# Minibinder substitutions against an Amycolatopsis Acb2/Tad1 hairpin domain-containing protein

Target sequence: MSEQQPTSELIDTGSQNVTGYRKQTPDALDTVNEIKHVEEVVAKLWRWVRARPTVPTDPRQLALARTAFEEGFMHLNRAVFQPVDPFEGD

Starting minibinder, 87 residues: SIDYAQEGLRFAILFMRAVTGDEEAAEEFDERYESFTELMEEEHGVTFTEDGDYEFEDGDDSGLSDEVFAFIELLSLTYRLMKRFRG

Backbone model:
């Protein structure tokens, strides 16, 4: 949100987000929940690749792959929620 | 046949690149999604809807392995997210 605020600017939903910062909308919450579901499926697939007895895997590379997925999902969630950055706060 | 766990992880990487702005990855995502959903329809009797949901013929999903289920779920979830991010 730009700096102008929001307490003086109520949109047609006055019983909801009346402060200066946007509350999470139902669509944003749904999107983050869907991202979480994708992450759960990815984690399940990752565990299956790790667990296969007949497929040689390098555990160091598997751990690096897991880290890359975790970072990617973290950034997706931040893109949707747009949390206040304490280094950029008021 | 297809290693669904490995292909699913490759597809998840493709999705992450596509959704974060890689135009070539977005084109490949669409191609791969179409190919994989056609394969799932042919091999497992699932129909993917225009919105990215899916349904089985006669509502019957018996006989599907957990790996195939996870792959179908991944296709559905990533497609729906791509639509959300594309507007």
């Amino acid at each position: 949100m730009s700096e102008q605020q929001p307490t003086s600017e109520l949109i047609d939903t006055g019983s909801q987000n009346v402060t200066g910062y946007r509350k999470q909308t139902p669509d944003a919450l749904d999107t983050v929940n869907e991202i979480k579901h994708v992450e759960e499926v990815v984690a399940k697939l990752w565990r299956w690749v790790r667990a296969r007895p007949t497929v040689p895997t390098d555990p160091r590379q598997l751990a690096l792959a897991r880290t890359a997925f975790e970072e990617g999902f973290m950034h997706l969630n931040r893109a949707v929620f747009q949390p206040v950055d304490p280094f950029e706060g008021d | 046949s297809i290693d669904y766990a490995q292909e699913g992880l490759r597809f998840a990487i493709l999705f992450m690149r596509a959704v974060t702005g890689d135009e070539e990855a977005a084109e490949e995502f669409d191609e791969r999604y179409e190919s994989f959903t056609e394969l799932m329809e042919e091999e497992h009797g699932v129909t993917f809807t225009e919105d990215g949901d899916y349904e089985f013929e006669d509502g019957d999903d018996s006989g599907l392995s957990d790996e195939v289920f996870a792959f179908i779920e991944l296709l559905s979830l990533t497609y729906r997210l791509m639509k959300r991010f594309r507007g």

The site was largely helical. Binder helix 1 lay against target L45, W46, W48, V49, F69, G72, F73 and L76. Helix 3 ran from target W48 and R52, past V41 and V38, to E34 and T31.

All structures were modelled, and binding effects were predicted by evaluating those interfaces, not measured. Each candidate was made from the best design so far, called the template, and compared with it. Substitutions always refer to the binder.

## 1. A70I

A70, in helix 3, made only glancing contact with target V41, K44, L45 and W48. Isoleucine here was predicted to impair binding and was not kept. No reliable pose emerged, possibly because a stiff, β-branched side chain fitted poorly among these neighbours.

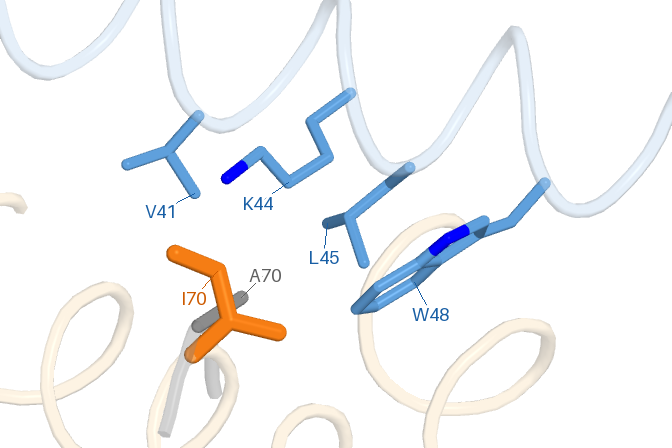
A70I beside target V41, K44, L45 and W48, with the old side chain gray, the new one orange and target residues blue. Here and below, any dashes link polar atoms that lie close in one sampled model; the text follows the consensus of the predictions, so the two can differ.

## 2. Q6M, F15E

In helix 1, Q6 brushed target V49 and F15 brushed target L76. The candidate ranked far lower and was dropped. It could not be placed with confidence. A charge beside the nonpolar L76 may have been costly, but neither substitution was tested alone.

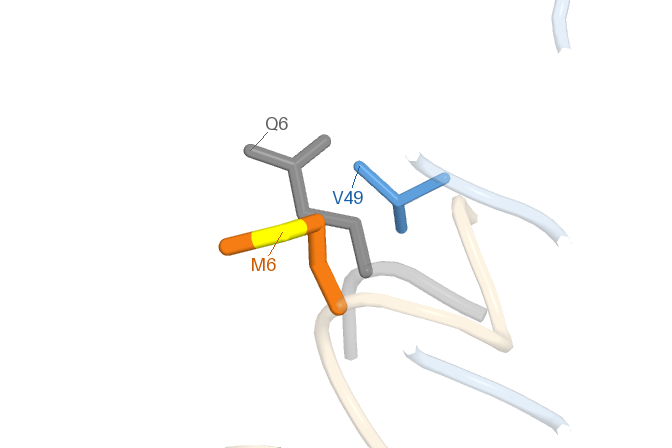
Q6M near target V49, overlaid on the template's pose.

## 3. M16L

M16, in helix 1, rested against target G72, F73 and L76. With leucine, predicted binding was much stronger, and this became the template.

L16 kept G72 and F73 and exchanged L76 for F69, while binder A5 gained contact with target L45. Because glycine has no side chain, G72 probably left a shallow hollow between the aromatic rings. Leucine, shorter and less flexible than methionine, may have filled it more snugly.

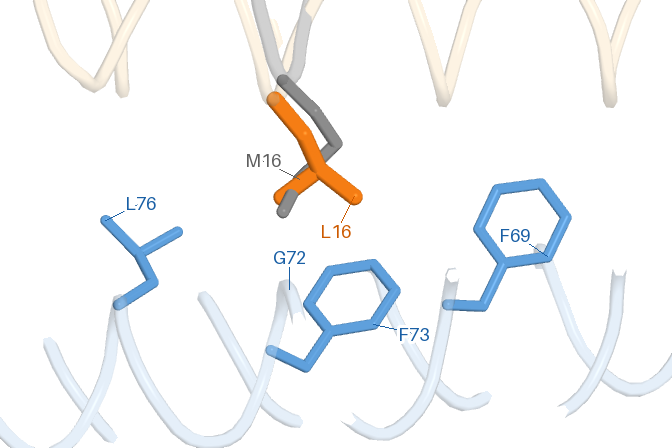
M16L with target F69, G72, F73 and L76.

## 4. L16H, A70H, L81I, F85Y

L16 sat against target F69, G72 and F73, and A70 now lay against target W48. L81 contacted target E34 and I35, and F85 covered target T31, L76 and V80. Together the substitutions were predicted to impair binding severely, so the template stayed. The pose was uncertain. Polar histidine in the nonpolar hollow at G72 was one plausible cause among several.

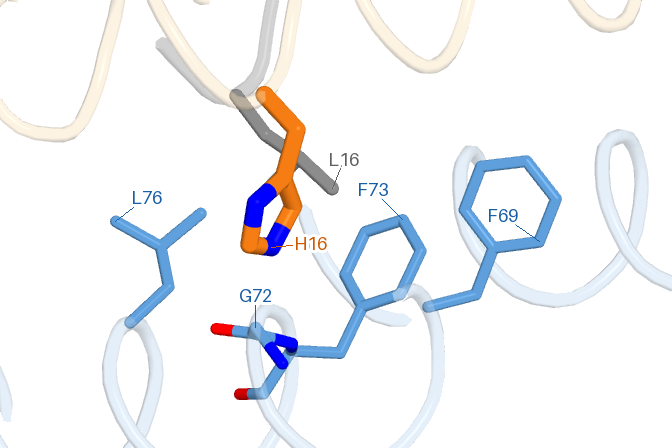
L16H with target F69, G72, F73 and L76.

## 5. V19S, F85D

V19 in helix 1 and F85 in helix 3 both leaned on target L76, with F85 also reaching target T31 and V80. Predicted binding was far weaker, and the pair was discarded. No dependable pose was found. Small polar side chains would probably have stripped the hydrophobic cover from this end of the site.

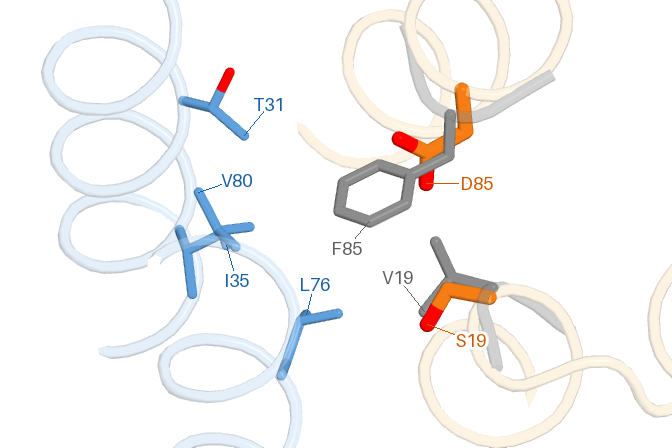
F85D and V19S near target T31, I35, L76 and V80, overlaid on the template's pose.

## 6. A5S, L9A, V19A, E67G

A5 touched target L45 and W48, and L9 nestled among target V42, L45, W46, V49 and F69. V19 met target L76, while E67 lay against target W48 and formed a salt bridge with target R52. This candidate ranked far below the template and was set aside. Its placement was unreliable. Truncating the well-surrounded L9 could have left a cavity, though the other changes may have contributed.

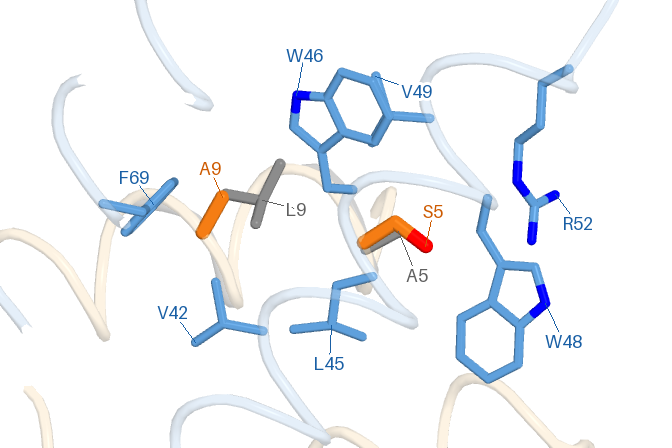
L9A and A5S near target L45, W46, W48, V49 and F69, overlaid on the template's pose.

## 7. I13Y, R84K

I13 contacted target F69. Near the end of helix 3, R84 formed salt bridges with target D27 and E34, and both touched and hydrogen-bonded to target T31. The pair was predicted to improve binding and was carried forward.

Y13 still met F69. K84 kept the T31 hydrogen bond and the E34 salt bridge but lost D27. Tyrosine may have offered F69 a broader surface, but the contacts did not explain the gain or show which substitution supplied it.

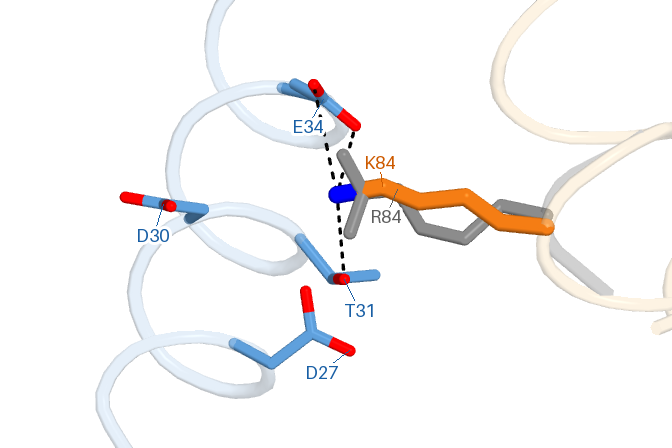
R84K with target D27, D30, T31 and E34.

## 8. D66E

D66, in helix 3, lay against target W48. Glutamate left predicted binding about the same, and aspartate was retained. E66 made the same contact, suggesting that an extra methylene mattered little when the charge was conserved.

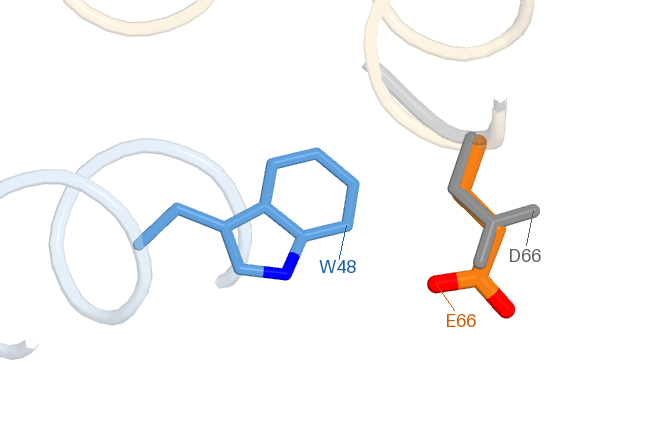
D66E beside target W48.

## 9. E73F

E73, in helix 3, only skimmed target V41. Phenylalanine ranked much lower and was not adopted. There was no trustworthy pose, and the faint original contact did not explain so large a drop. The ring may have crowded the interface, or the charge may have helped orient the helix.

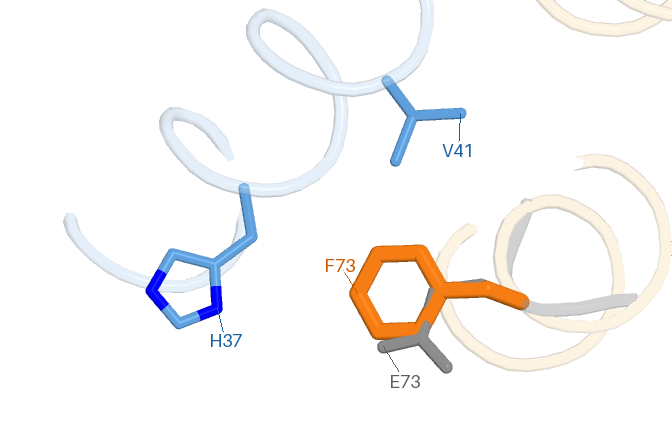
E73F near target H37 and V41, overlaid on the template's pose.

## 10. Y13F

Y13, in helix 1, rested on target F69. Without its hydroxyl, the candidate ranked about level with the template, which kept tyrosine. F13 touched target A65 and A68 as well as F69. The hydroxyl therefore seemed dispensable, and the wider contact brought no clear benefit.

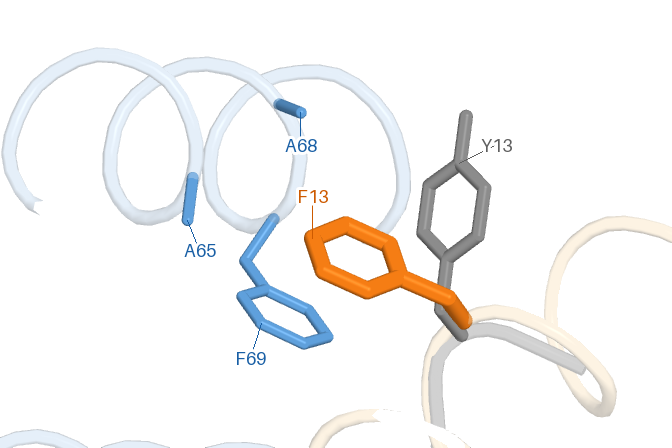
Y13F with target A65, A68 and F69.

## 11. L16E, E67R, L74Q, L81R

The three leucines met target F69, G72 and F73 (L16), target V41 (L74), and target E34 and I35 (L81). E67 touched target W48 and paired with target R52. Predicted binding fell sharply, leaving the template in place. No convincing pose resulted. Polar groups at nonpolar contacts probably hurt, and R67 could have repelled R52, but these effects were not separated.

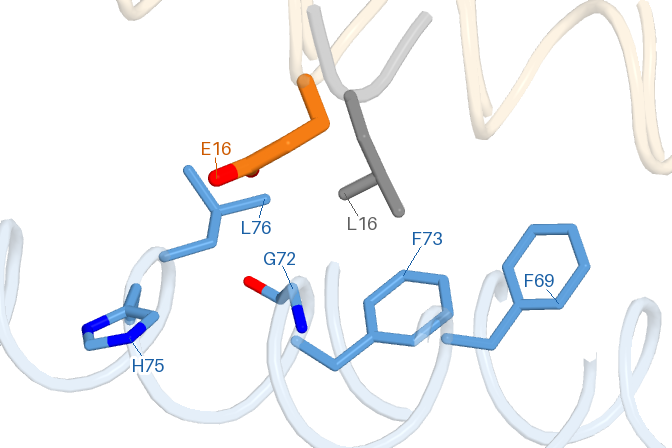
L16E near target F69, G72, F73 and L76, overlaid on the template's pose.

## 12. G8A, Y13T, D66P, K84R

G8 grazed target L45, Y13 rested on target F69, and D66 on target W48. K84 hydrogen-bonded to target T31 and paired with target E34. The combination ranked far lower and was abandoned.

A8 and binder A70 now contacted L45, and R84 regained the salt bridge to target D27. However, T13 and P66 hardly reached their partners, binder A5 lost L45, and binder A12 lost F69. Looser packing along helix 1 may have outweighed the added salt bridge.

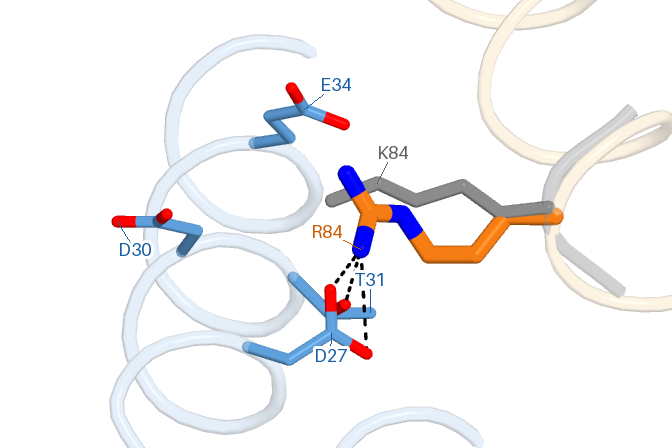
K84R with target D27, D30, T31 and E34.

## 13. L9V, V19F

L9 was surrounded by target V42, L45, W46, V49 and F69, and V19 touched target L76. These substitutions were predicted to impair binding greatly and were not retained.

V9 no longer reached V42 or V49, although binder A12 picked up V42. F19 kept L76, but binder F85 lost it, and binder A5 lost L45. Valine may have underfilled its pocket while the new ring displaced F85, so staying hydrophobic was apparently not enough.

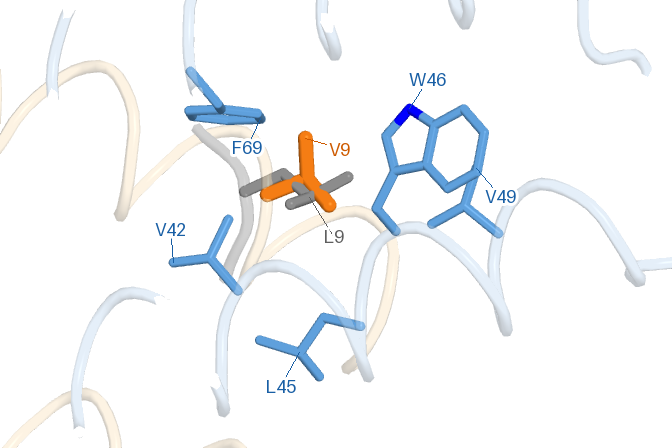
L9V with target V42, L45, W46, V49 and F69.

## 14. Q6A, L9M, E67N, F85L

Q6 brushed target V49, next to L9 in its nonpolar pocket. E67 contacted target W48 and R52, and F85 covered target T31, L76 and V80. Predicted binding was weaker, so the template was unchanged.

A6 still only brushed V49, and M9 lost target V42 and V49. N67 kept W48 without the R52 salt bridge, L85 scarcely reached its partners, and binder A5 lost target L45 and W48. Thinner packing at both ends of the site was a likely cause.

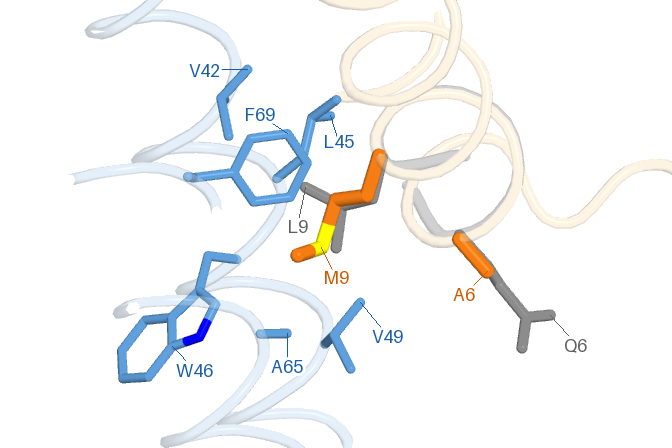
L9M and Q6A with target V42, L45, W46, V49 and F69.

## 15. L74N

L74, in the middle of helix 3, pressed against target V41. Asparagine alone was predicted to impair binding heavily and was rejected. The model gave no firm pose. An amide is similar to leucine in size but needs hydrogen-bond partners, which this nonpolar surface probably could not supply.

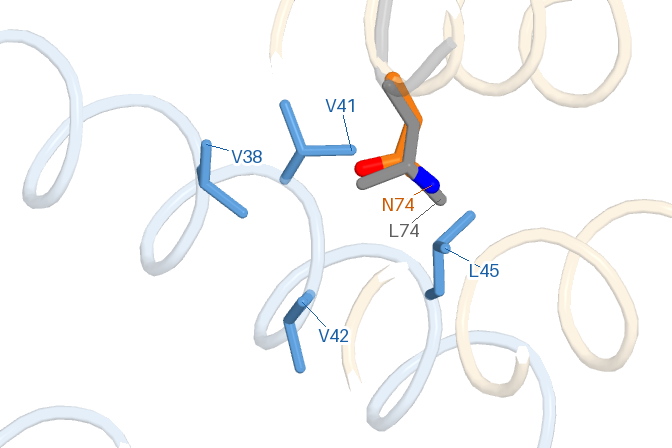
L74N near target V38, V41, V42 and L45, overlaid on the template's pose.

## 16. G8M

G8, in helix 1, lay just within reach of target L45. With methionine the candidate ranked much lower, and glycine stayed. M8 packed against L45 while binder A5 lost that contact, the same trade seen in the candidate containing G8A. A side chain here may have held helix 1 away from the target.

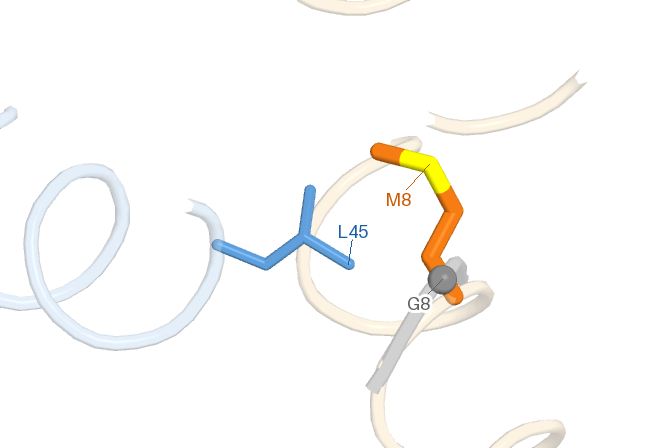
G8M beside target L45.

## 17. A12L, F15Y, L77V, F85Y

A12 contacted target F69, and F15 now rested on target L76. L77 lay along target H37 and V38, and F85 against target T31, L76 and V80. Predicted binding was much weaker, and none of the changes was kept. The pose was unresolved. Crowding at position 12, shorter reach at 77 and buried tyrosine hydroxyls were all possible causes.

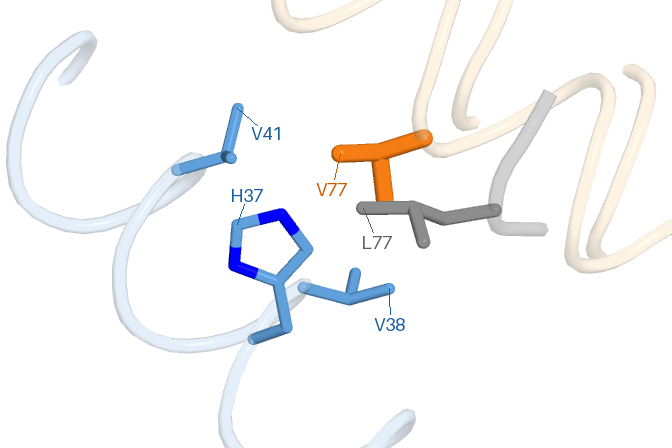
L77V with target H37, V38 and V41.

## 18. A5P, Y13M, E67P, A70D

A5 touched target L45 and W48, and Y13 touched target F69. E67 and A70 both lay against W48, with E67 also forming a salt bridge to target R52. The candidate ranked higher and became the template.

P5 contacted W48 and target V49, M13 met target A68 and F69, and P67 kept W48 but gave up the salt bridge. D70 lay against target K44 and L45 and hydrogen-bonded to W48. Binder L74 gained L45, while binder L9 lost target V42 and binder T78 lost target V38.

Unlike isoleucine, aspartate could accept a hydrogen bond from the tryptophan's indole NH. The prolines, both near helix starts where proline is often tolerated, may have given W48 rigid surfaces to rest on. No substitution could be credited individually.

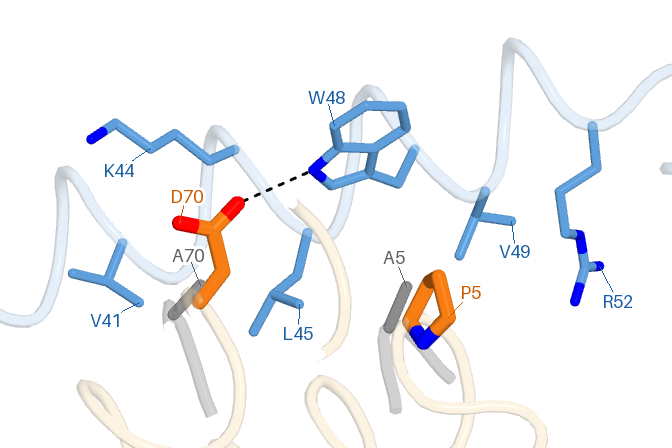
A70D and A5P with target K44, L45, W48 and V49.

## 19. E73K, L74I, L81N, K84L

E73 skimmed target H37 and V41, L74 contacted target V41 and L45, and L81 met target E34 and I35. K84 hydrogen-bonded to target T31 and paired with E34. The set was predicted to impair binding strongly and was dropped. It had no reliable pose. Leucine could not reproduce K84's polar bonds, and asparagine probably suited I35 poorly, but the cause was not isolated.

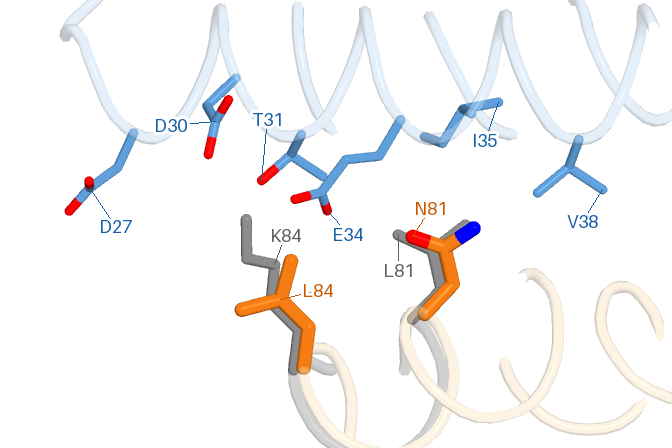
K84L and L81N near target T31, E34, I35 and V38, overlaid on the template's pose.

## The best design and the target's preferences

Candidate 18 was best overall, ranking far above the start with a confidently predicted interface. Relative to the starting binder, it carried A5P, I13M, M16L, E67P, A70D and R84K.

Final sequence: SIDYPQEGLRFAMLFLRAVTGDEEAAEEFDERYESFTELMEEEHGVTFTEDGDYEFEDGDDSGLSDPVFDFIELLSLTYRLMKKFRG

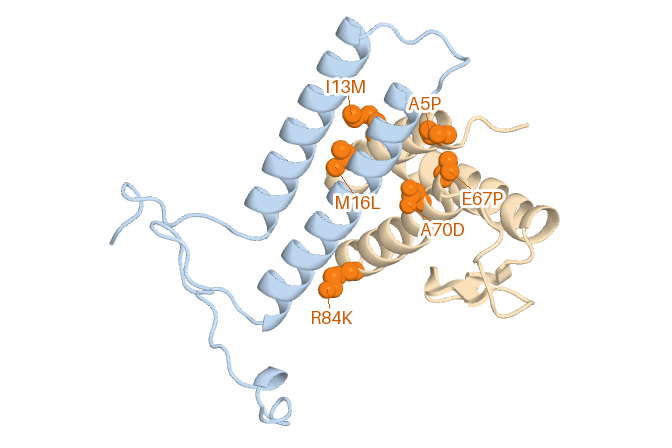
The final complex, with the target pale blue, the binder pale orange and side chains that differ from the start as orange spheres.

The predictions favored a closely fitted hydrophobic core. The firmest evidence, from single substitutions, supported binder L16 over target F69, G72 and F73, L74 against target V41, and G8 beside target L45. Combined substitutions also pointed to keeping L9 in the pocket around target W46, V19 and F85 on target L76, and L77 and L81 along target V38 and I35. Position 13 accepted aromatic side chains or methionine against target F69.

Around this core, the best model placed binder P5, P67 and the hydrogen-bonding D70 against target W48. Binder D3 paired with target R52, and K84 bonded to target T31 and E34. Either acidic residue served at position 66, and the salt bridges from binder positions 67 to target R52 and 84 to target D27 appeared expendable.

The predictions disfavored polar or smaller replacements for the core side chains, added bulk at binder position 8, isoleucine at 70 and phenylalanine at 73. A lightly touching position was not necessarily room for a larger hydrophobic residue.